User: The surface this nanobody covers combines helix, strand and loop, with oily side chains lying among charged ones. It belongs to a Thoeris anti-defense Tad2 family protein from Enterococcus.

Target sequence: MKLNIKEALVLAHSQGKCVVREKWIDIGFELSVMATNTADCCWLIDNRTDPIAPAKRWNPDLEDLTADDWKVI

Starting nanobody: QVQLQESGGGLVQPGGSLTLSCAASGYTDGYDPMGWFRQAPGKENEGVAAIYEDDGSTTYADSVKGRFTISRDNAKDTVYLRMNSLKPEDTAIYYCASLYFNEGTGHLRDYWGQGTQVTVSS

Folding the sequences together gives this model.
Amino acid sequence: MKLNIKEALVLAHSQGKCVVREKWIDIGFELSVMATNTADCCWLIDNRTDPIAPAKRWNPDLEDLTADDWKVI
Amino acid sequence: QVQLQESGGGLVQPGGSLTLSCAASGYTDGYDPMGWFRQAPGKENEGVAAIYEDDGSTTYADSVKGRFTISRDNAKDTVYLRMNSLKPEDTAIYYCASLYFNEGTGHLRDYWGQGTQVTVSS
Repeated sequence: MKLNIKEALVLAHSQGKCVVREKWIDIGFELSVMATNTADCCWLIDNRTDPIAPAKRWNPDLEDLTADDWKVI
Repeated sequence: QVQLQESGGGLVQPGGSLTLSCAASGYTDGYDPMGWFRQAPGKENEGVAAIYEDDGSTTYADSVKGRFTISRDNAKDTVYLRMNSLKPEDTAIYYCASLYFNEGTGHLRDYWGQGTQVTVSS
């Protein structure tokens, strides 16, 4: 289901999950992002592993913040 | 800025082969999977194949497994899609795409080429 970034991050945080743009899923790329209340703030997540591993600090831009095709994964 | 340029599309007969190329430019410090998508008339966009820069791992849509091969020339930042045993249902506009993470800015951004037409018909 498609969400704006606020809805997606709130839901994902409540479930201990990550978020991804729908258009990224269709590529088949196994990357997602996560926002936290820690000093690191946001993470790029590599979903190819189990358990998933944070890779790099994600810095959302205006396009990310205003998108409405976010999904929880 | 990252730019993607596809080439290699064309008209082929069923059973024929084509190799598509996607040249990427604009980056030296980042992390990206690259892949191919296609859109046939009246259909939604479909992922075809993807390759990851870091370990070379690949994924394929079930409809193309055994017929298509994705590969990457890391020295040139070029990705190839070798398409064999082409069928009329492979007719589509093929787009190269990347989900690129810029380590300097922390931005994650999808980049798309303009598309190249592949037509498979008698």

How do they meet?

Advisor: The structures and binding effects here are model predictions, not experimental findings. Numbering runs sequentially along each chain, with no antibody scheme.

The binder's CDR1, CDR2 and framework cover target I27, F29 and L31, and CDR2 also meets target R48. CDR3 reaches from target K23 and W24 to the loop spanning K56 to D61. This nanobody is the initial working design, against which mutants are compared until one improves on it.

User: What happens with P33L in CDR1 and Y52S in CDR2?

Advisor: The pair is predicted to destabilize the complex greatly. Binder P33 rests on target F29 and L31, whereas leucine shifts to I27, G28 and F29. Serine hydrogen-bonds to target R48 but loses tyrosine's packing there and its bond to the E30 backbone. Binder A50, F101 and L108 also lose packing, suggesting a disturbance that spreads.

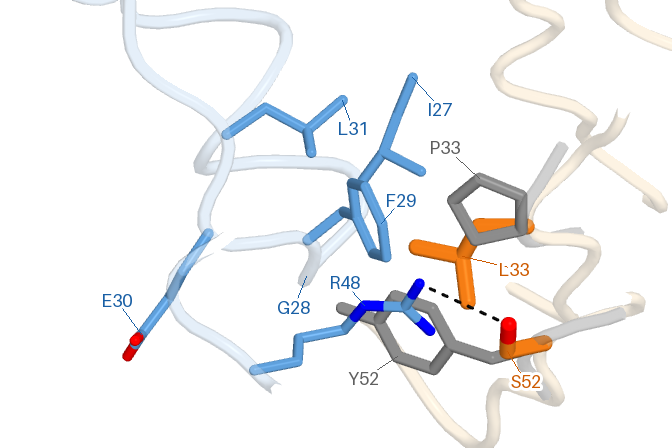
P33L and Y52S near target F29, L31 and R48, with old side chains gray, new ones orange and target residues blue. Throughout, dashed lines are the polar contacts of just the one model drawn; only those that persist from model to model count as bonds in the text.

User: And Y52F with R109K in CDR3?

Advisor: Predicted stability is essentially unchanged, so the working design stays. Phenylalanine loses the bond to the target's E30 backbone but packs against F29, E30 and R48. Lysine keeps arginine's salt bridges to target D61 and E63 and adds D64. Preserving the ring and the positive charge seems to be enough.

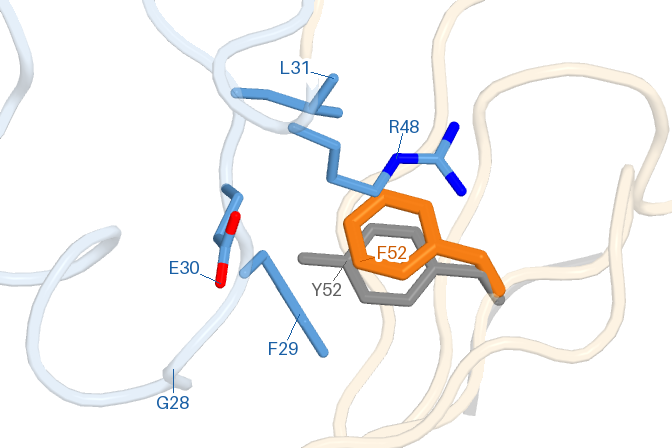
Y52F beside target F29, E30 and R48.

User: What about F101V and L108I, both in CDR3?

Advisor: That mutant is computed to be highly unfavorable. Binder F101 normally lies against target L44, K56 and R57, and binder L108 against W24 and L44. Both replacements branch close to the backbone and may fit poorly, but without a reliable pose their contacts are unknown.

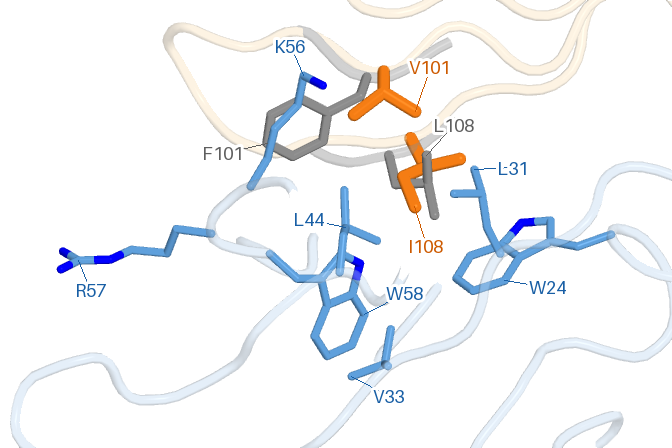
F101V and L108I near target W24, L44, K56 and R57.

User: Suppose P33V is paired with Y52E.

Advisor: The complex is predicted to be strongly destabilized, and no dependable arrangement emerges. Valine keeps a small hydrophobic group where proline meets target F29. Glutamate replaces the ring against target R48 with another acid near binder D54 and D55. That seems the harsher edit, though the pair cannot prove it.

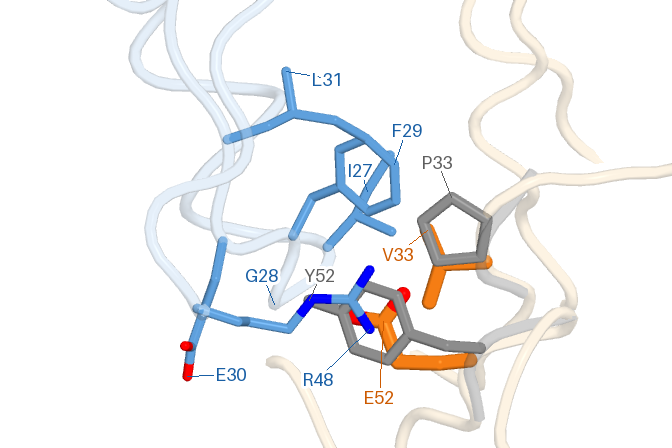
P33V and Y52E near target F29, E30 and R48.

User: How do A50F and Y52L fare in CDR2?

Advisor: They are computed to be very unfavorable, leaving the binder's placement uncertain. Binder A50 touches target F29 with only a methyl group, so a ring may crowd it. Leucine, meanwhile, lacks the flat face that tyrosine offers target R48.

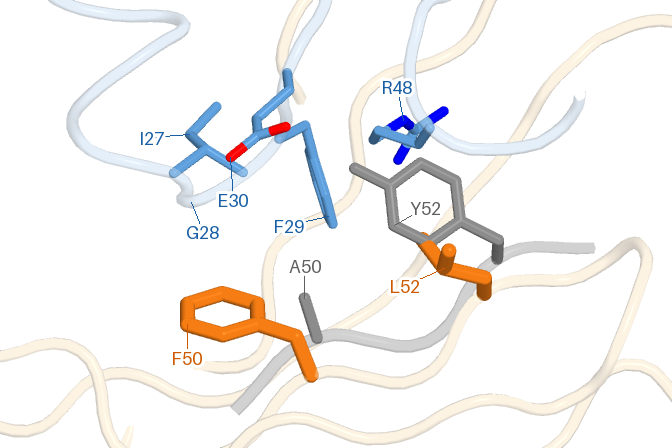
A50F and Y52L near target F29, E30 and R48.

User: What does A50L do alongside F101W?

Advisor: This combination is predicted to destabilize the complex. Leucine gives up alanine's contact with target F29 and only grazes I27 and G28. Tryptophan stays against target L44 and K56 and bonds to the R57 backbone. Binder H107 gains a backbone bond to target N59, but binder P33 and A97 lose packing and E103 loses its salt bridge to target K56. The added bulk may displace these neighbors.

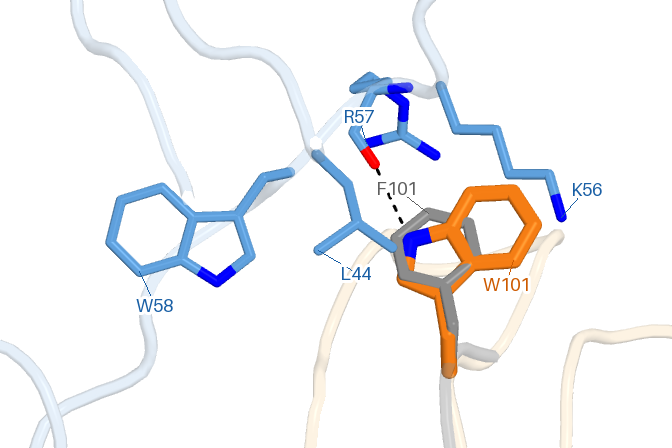
F101W among target L44, K56 and R57.

User: What if CDR3 takes two aspartates, G106D and R109D?

Advisor: The result is computed to be unfavorable. Binder D106 keeps glycine's backbone bond to target N59 and adds packing on R57. Binder D109 loses the salt bridges to target D61 and E63, while neighboring D110 lets go of target W24. Placing an acid opposite acids is the likelier problem.

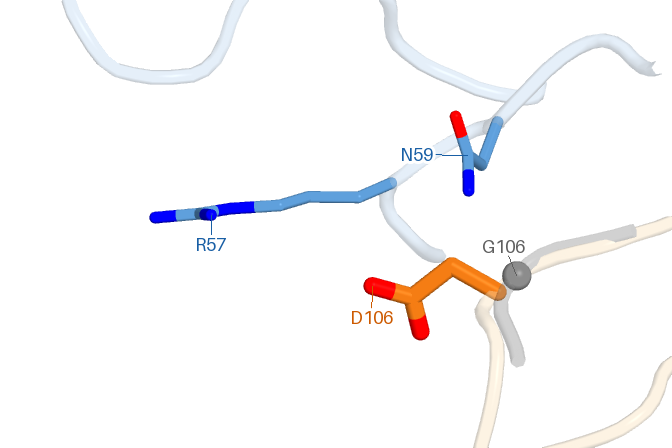
G106D beside target R57 and N59.

User: And E103T with L108E?

Advisor: A large destabilization is predicted, with no trustworthy pose. Threonine cannot form the salt bridge that binder E103 makes to target K56. Glutamate puts a charge where leucine covers target W24 and L44, which is probably costly.

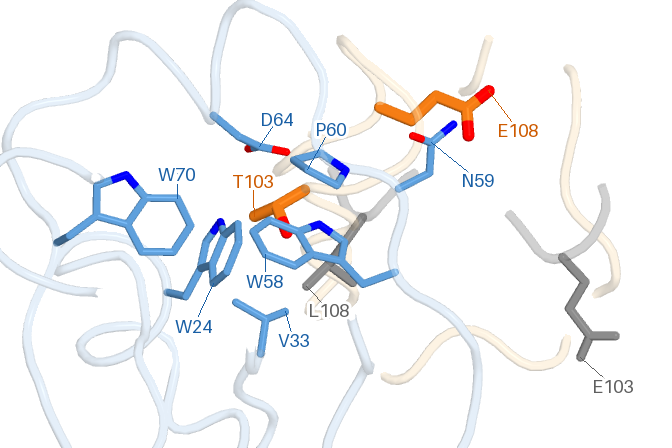
E103T and L108E laid onto the working design's pose, near target W24, W58 and N59.

User: How about L108E with P33F instead?

Advisor: This too is computed to be strongly unfavorable, and the docking is unresolved. Phenylalanine may overfill proline's place against target F29 and L31. The shared glutamate casts suspicion on a charge beside target W24, though each mutant carries another substantial edit.

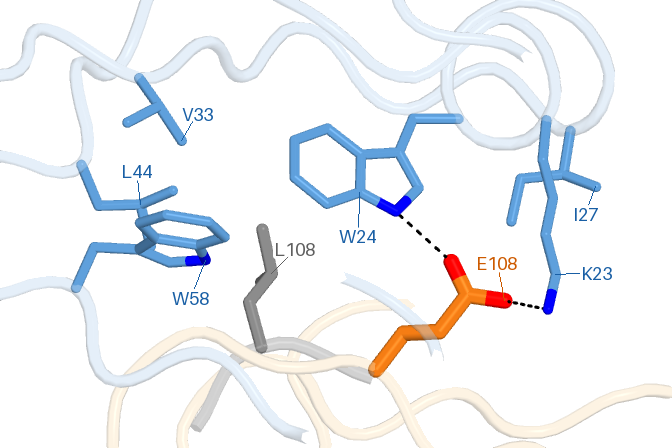
L108E near target W24, V33 and L44.

User: What comes of Y31N and G35W in CDR1?

Advisor: They are predicted to destabilize the complex severely. Binder Y31 packs against target L31 and hydrogen-bonds to R48, and asparagine is much shorter. Binder G35 just brushes target F29, possibly leaving no room for tryptophan. No reliable structure is available to check either idea.

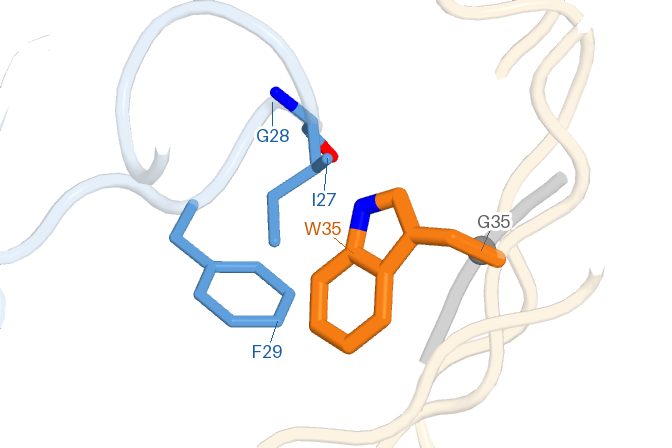
G35W near target I27, G28 and F29.

User: Does G35T with R109M behave differently?

Advisor: It is also computed to be highly unfavorable, again without a settled pose. Threonine adds a branched side chain near target F29. Methionine is long like arginine but uncharged, so it cannot form salt bridges to target D61 and E63.

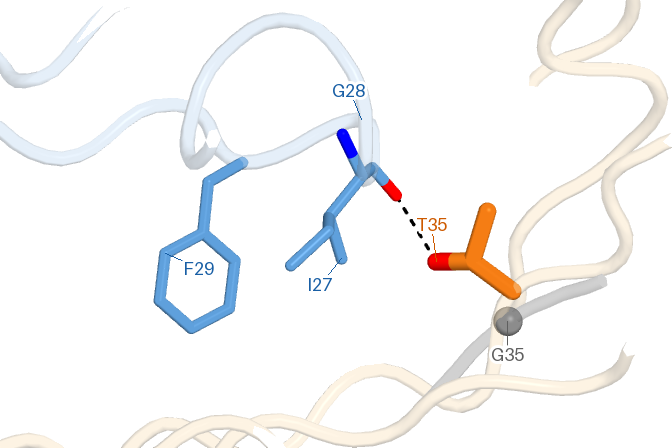
G35T near target I27, G28 and F29.

User: And G35R with F101E?

Advisor: The prediction is a sharp destabilization, with the binder sitting in a different pose. Arginine leaves glycine's spot near target F29 and only skims T49 and A53. Glutamate makes no lasting contact where phenylalanine lies against target L44, K56 and R57. The nearby positive charges apparently do not make an acid a substitute for the ring.

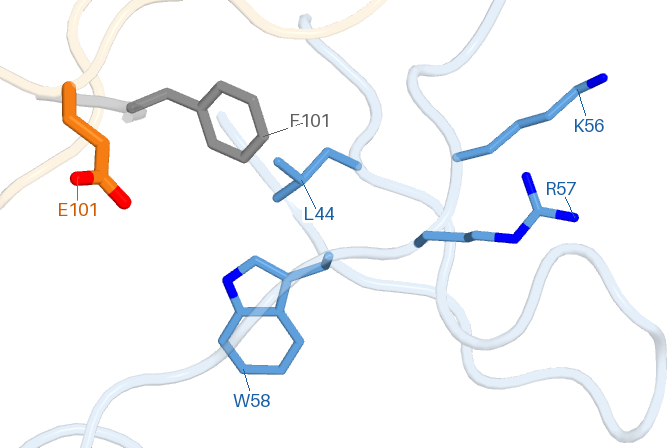
F101E with target L44, K56 and R57.

User: What about D32L and P33V in CDR1?

Advisor: This mutant is predicted to stabilize the complex and becomes the working design. Binder D32 has no steady target contact, whereas leucine packs against target L31. Valine keeps proline's contact with target F29 but not L31, and binder A97 leaves target I27. Trading an idle charge for hydrophobic packing plausibly explains the gain, though neither edit appears alone. Valine is evidently acceptable here, which points toward Y52E in the earlier pairing.

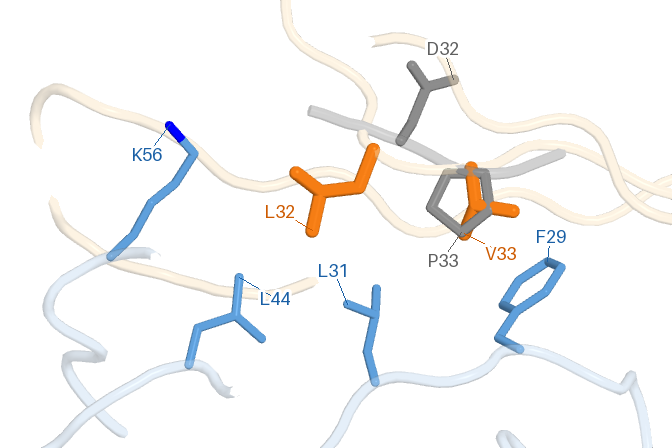
D32L and P33V near target F29 and L31.

User: From that design, what do T59Y in CDR2 and D110W in CDR3 do?

Advisor: They are computed to be very unfavorable. Tyrosine packs on target I27 and G28, where threonine hardly touches G28 and E30. Tryptophan trades aspartate's salt bridge to target K23 and packing on K23 and W24 for a bond to the K23 backbone. Binder L99 loses target W24 and L31, and binder G47 loses its backbone bond to target D26. The new rings seem to unseat established contacts.

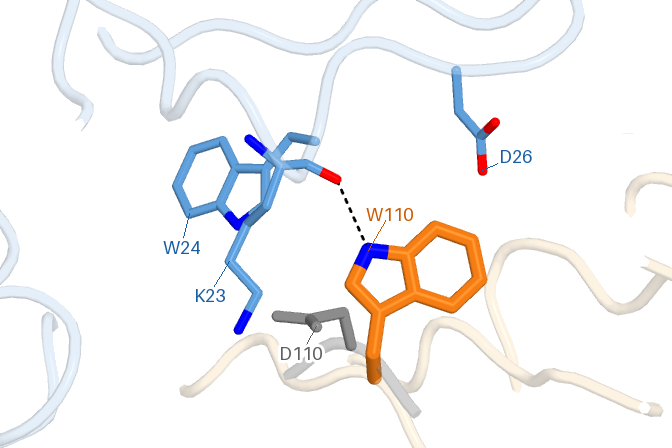
D110W beside target K23, W24 and D26.

User: And L32F with F101I?

Advisor: Together they are predicted to destabilize the complex substantially. Binder F32 keeps leucine's contact with target L31 and adds L44. Isoleucine meets target L44 and K56 but loses the ring's contact with R57. Farther away, binder G47 and W112 release target D26 and K23. These contacts do not readily explain so large a penalty.

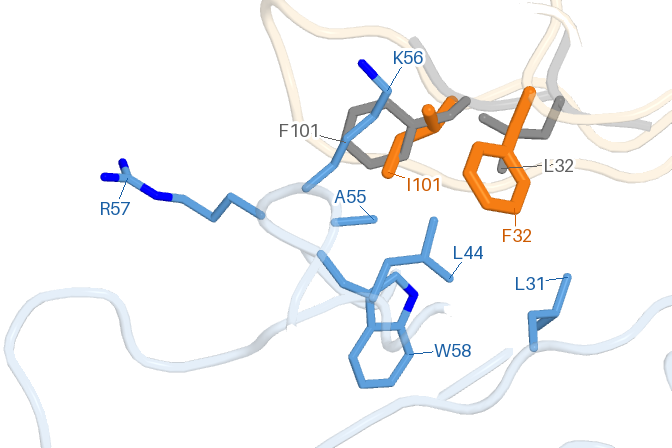
L32F and F101I near target L31, L44, K56 and R57.

User: How does G35N with Y52I turn out?

Advisor: It is computed to be unfavorable, and the pose shifts. Asparagine packs on target I27 and bonds to its backbone, where glycine only grazes F29. Isoleucine meets target F29 but drops tyrosine's contacts with E30 and R48. Binder L32, G47 and A50 lose contacts too, so the new bond may come at the expense of the overall fit.

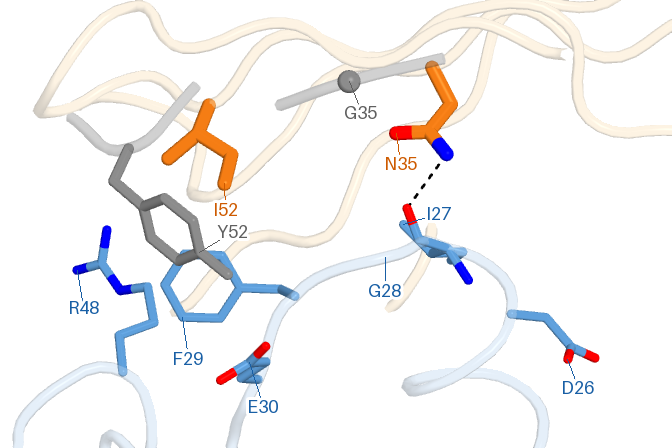
G35N and Y52I near target I27, F29, E30 and R48.

User: What about F101Y and G104V in CDR3?

Advisor: These edits are predicted to stabilize the complex, and both enter the working design. Tyrosine keeps the ring against target K56 and replaces packing on R57 with a hydrogen bond to its backbone. Binder G104 has no steady contact, but V104 bonds to target R57 through its own backbone, as E103 now does. Binder L108 loses target L44, and binder R109 comes near the like charges of target R21 and K23. The added hydrogen bonds may outweigh those costs, though the credit belongs to the pair.

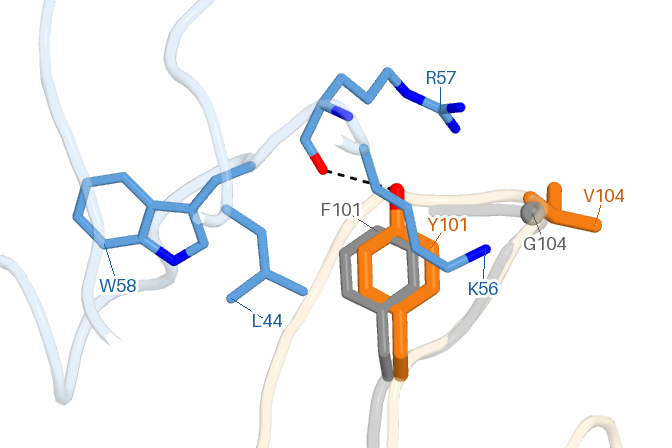
F101Y and G104V near target K56, R57 and W58.

User: Which design is best overall, and what does this target want?

Advisor: The best carries D32L, P33V, F101Y and G104V. It is computed to be favorable relative to the start, with moderate confidence in its interface.

Final nanobody: QVQLQESGGGLVQPGGSLTLSCAASGYTDGYLVMGWFRQAPGKENEGVAAIYEDDGSTTYADSVKGRFTISRDNAKDTVYLRMNSLKPEDTAIYYCASLYYNEVTGHLRDYWGQGTQVTVSS

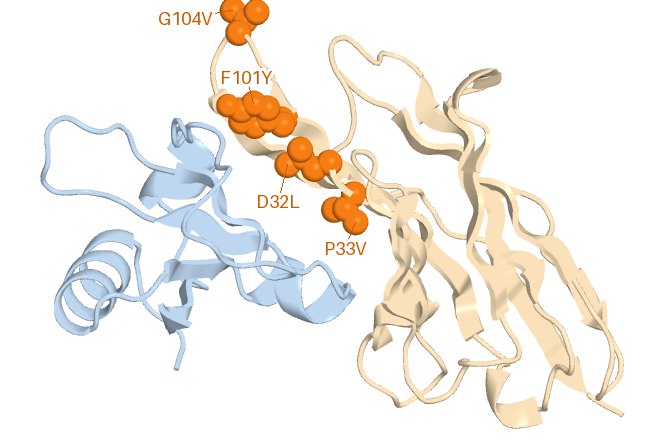
The whole final complex, with the target pale blue, the binder pale orange and side chains that differ from the start as orange spheres.

Because the edits come in pairs, preferences at single positions are inferences. The predictions favor hydrophobic cover of modest size over target W24, F29 and L31, supplied by binder L32, V33, A50, L99 and L108. Framework residues F37 and W112 of the binder cover target I27.

They also favor aromatic rings at two binder positions: tyrosine or phenylalanine at 52, against target R48, and tyrosine at 101, against target K56. Binder residues 103 to 106 hydrogen-bond through their backbone to target R57 and N59, with valine at 104.

Charges are best kept complementary. Binder D54 and D55 face target R48, binder E103 faces K56, and binder D110 faces K23. Arginine or lysine at binder 109 suits the target's acidic D61, E63 and D64.

The predictions disfavor mutants that replace the binder's G35, enlarge A50, put leucine or phenylalanine at 33, remove the ring at 52 or 101, charge position 108, or strip the charge from 109 or 110. A new contact appears to help only when the surrounding fit survives.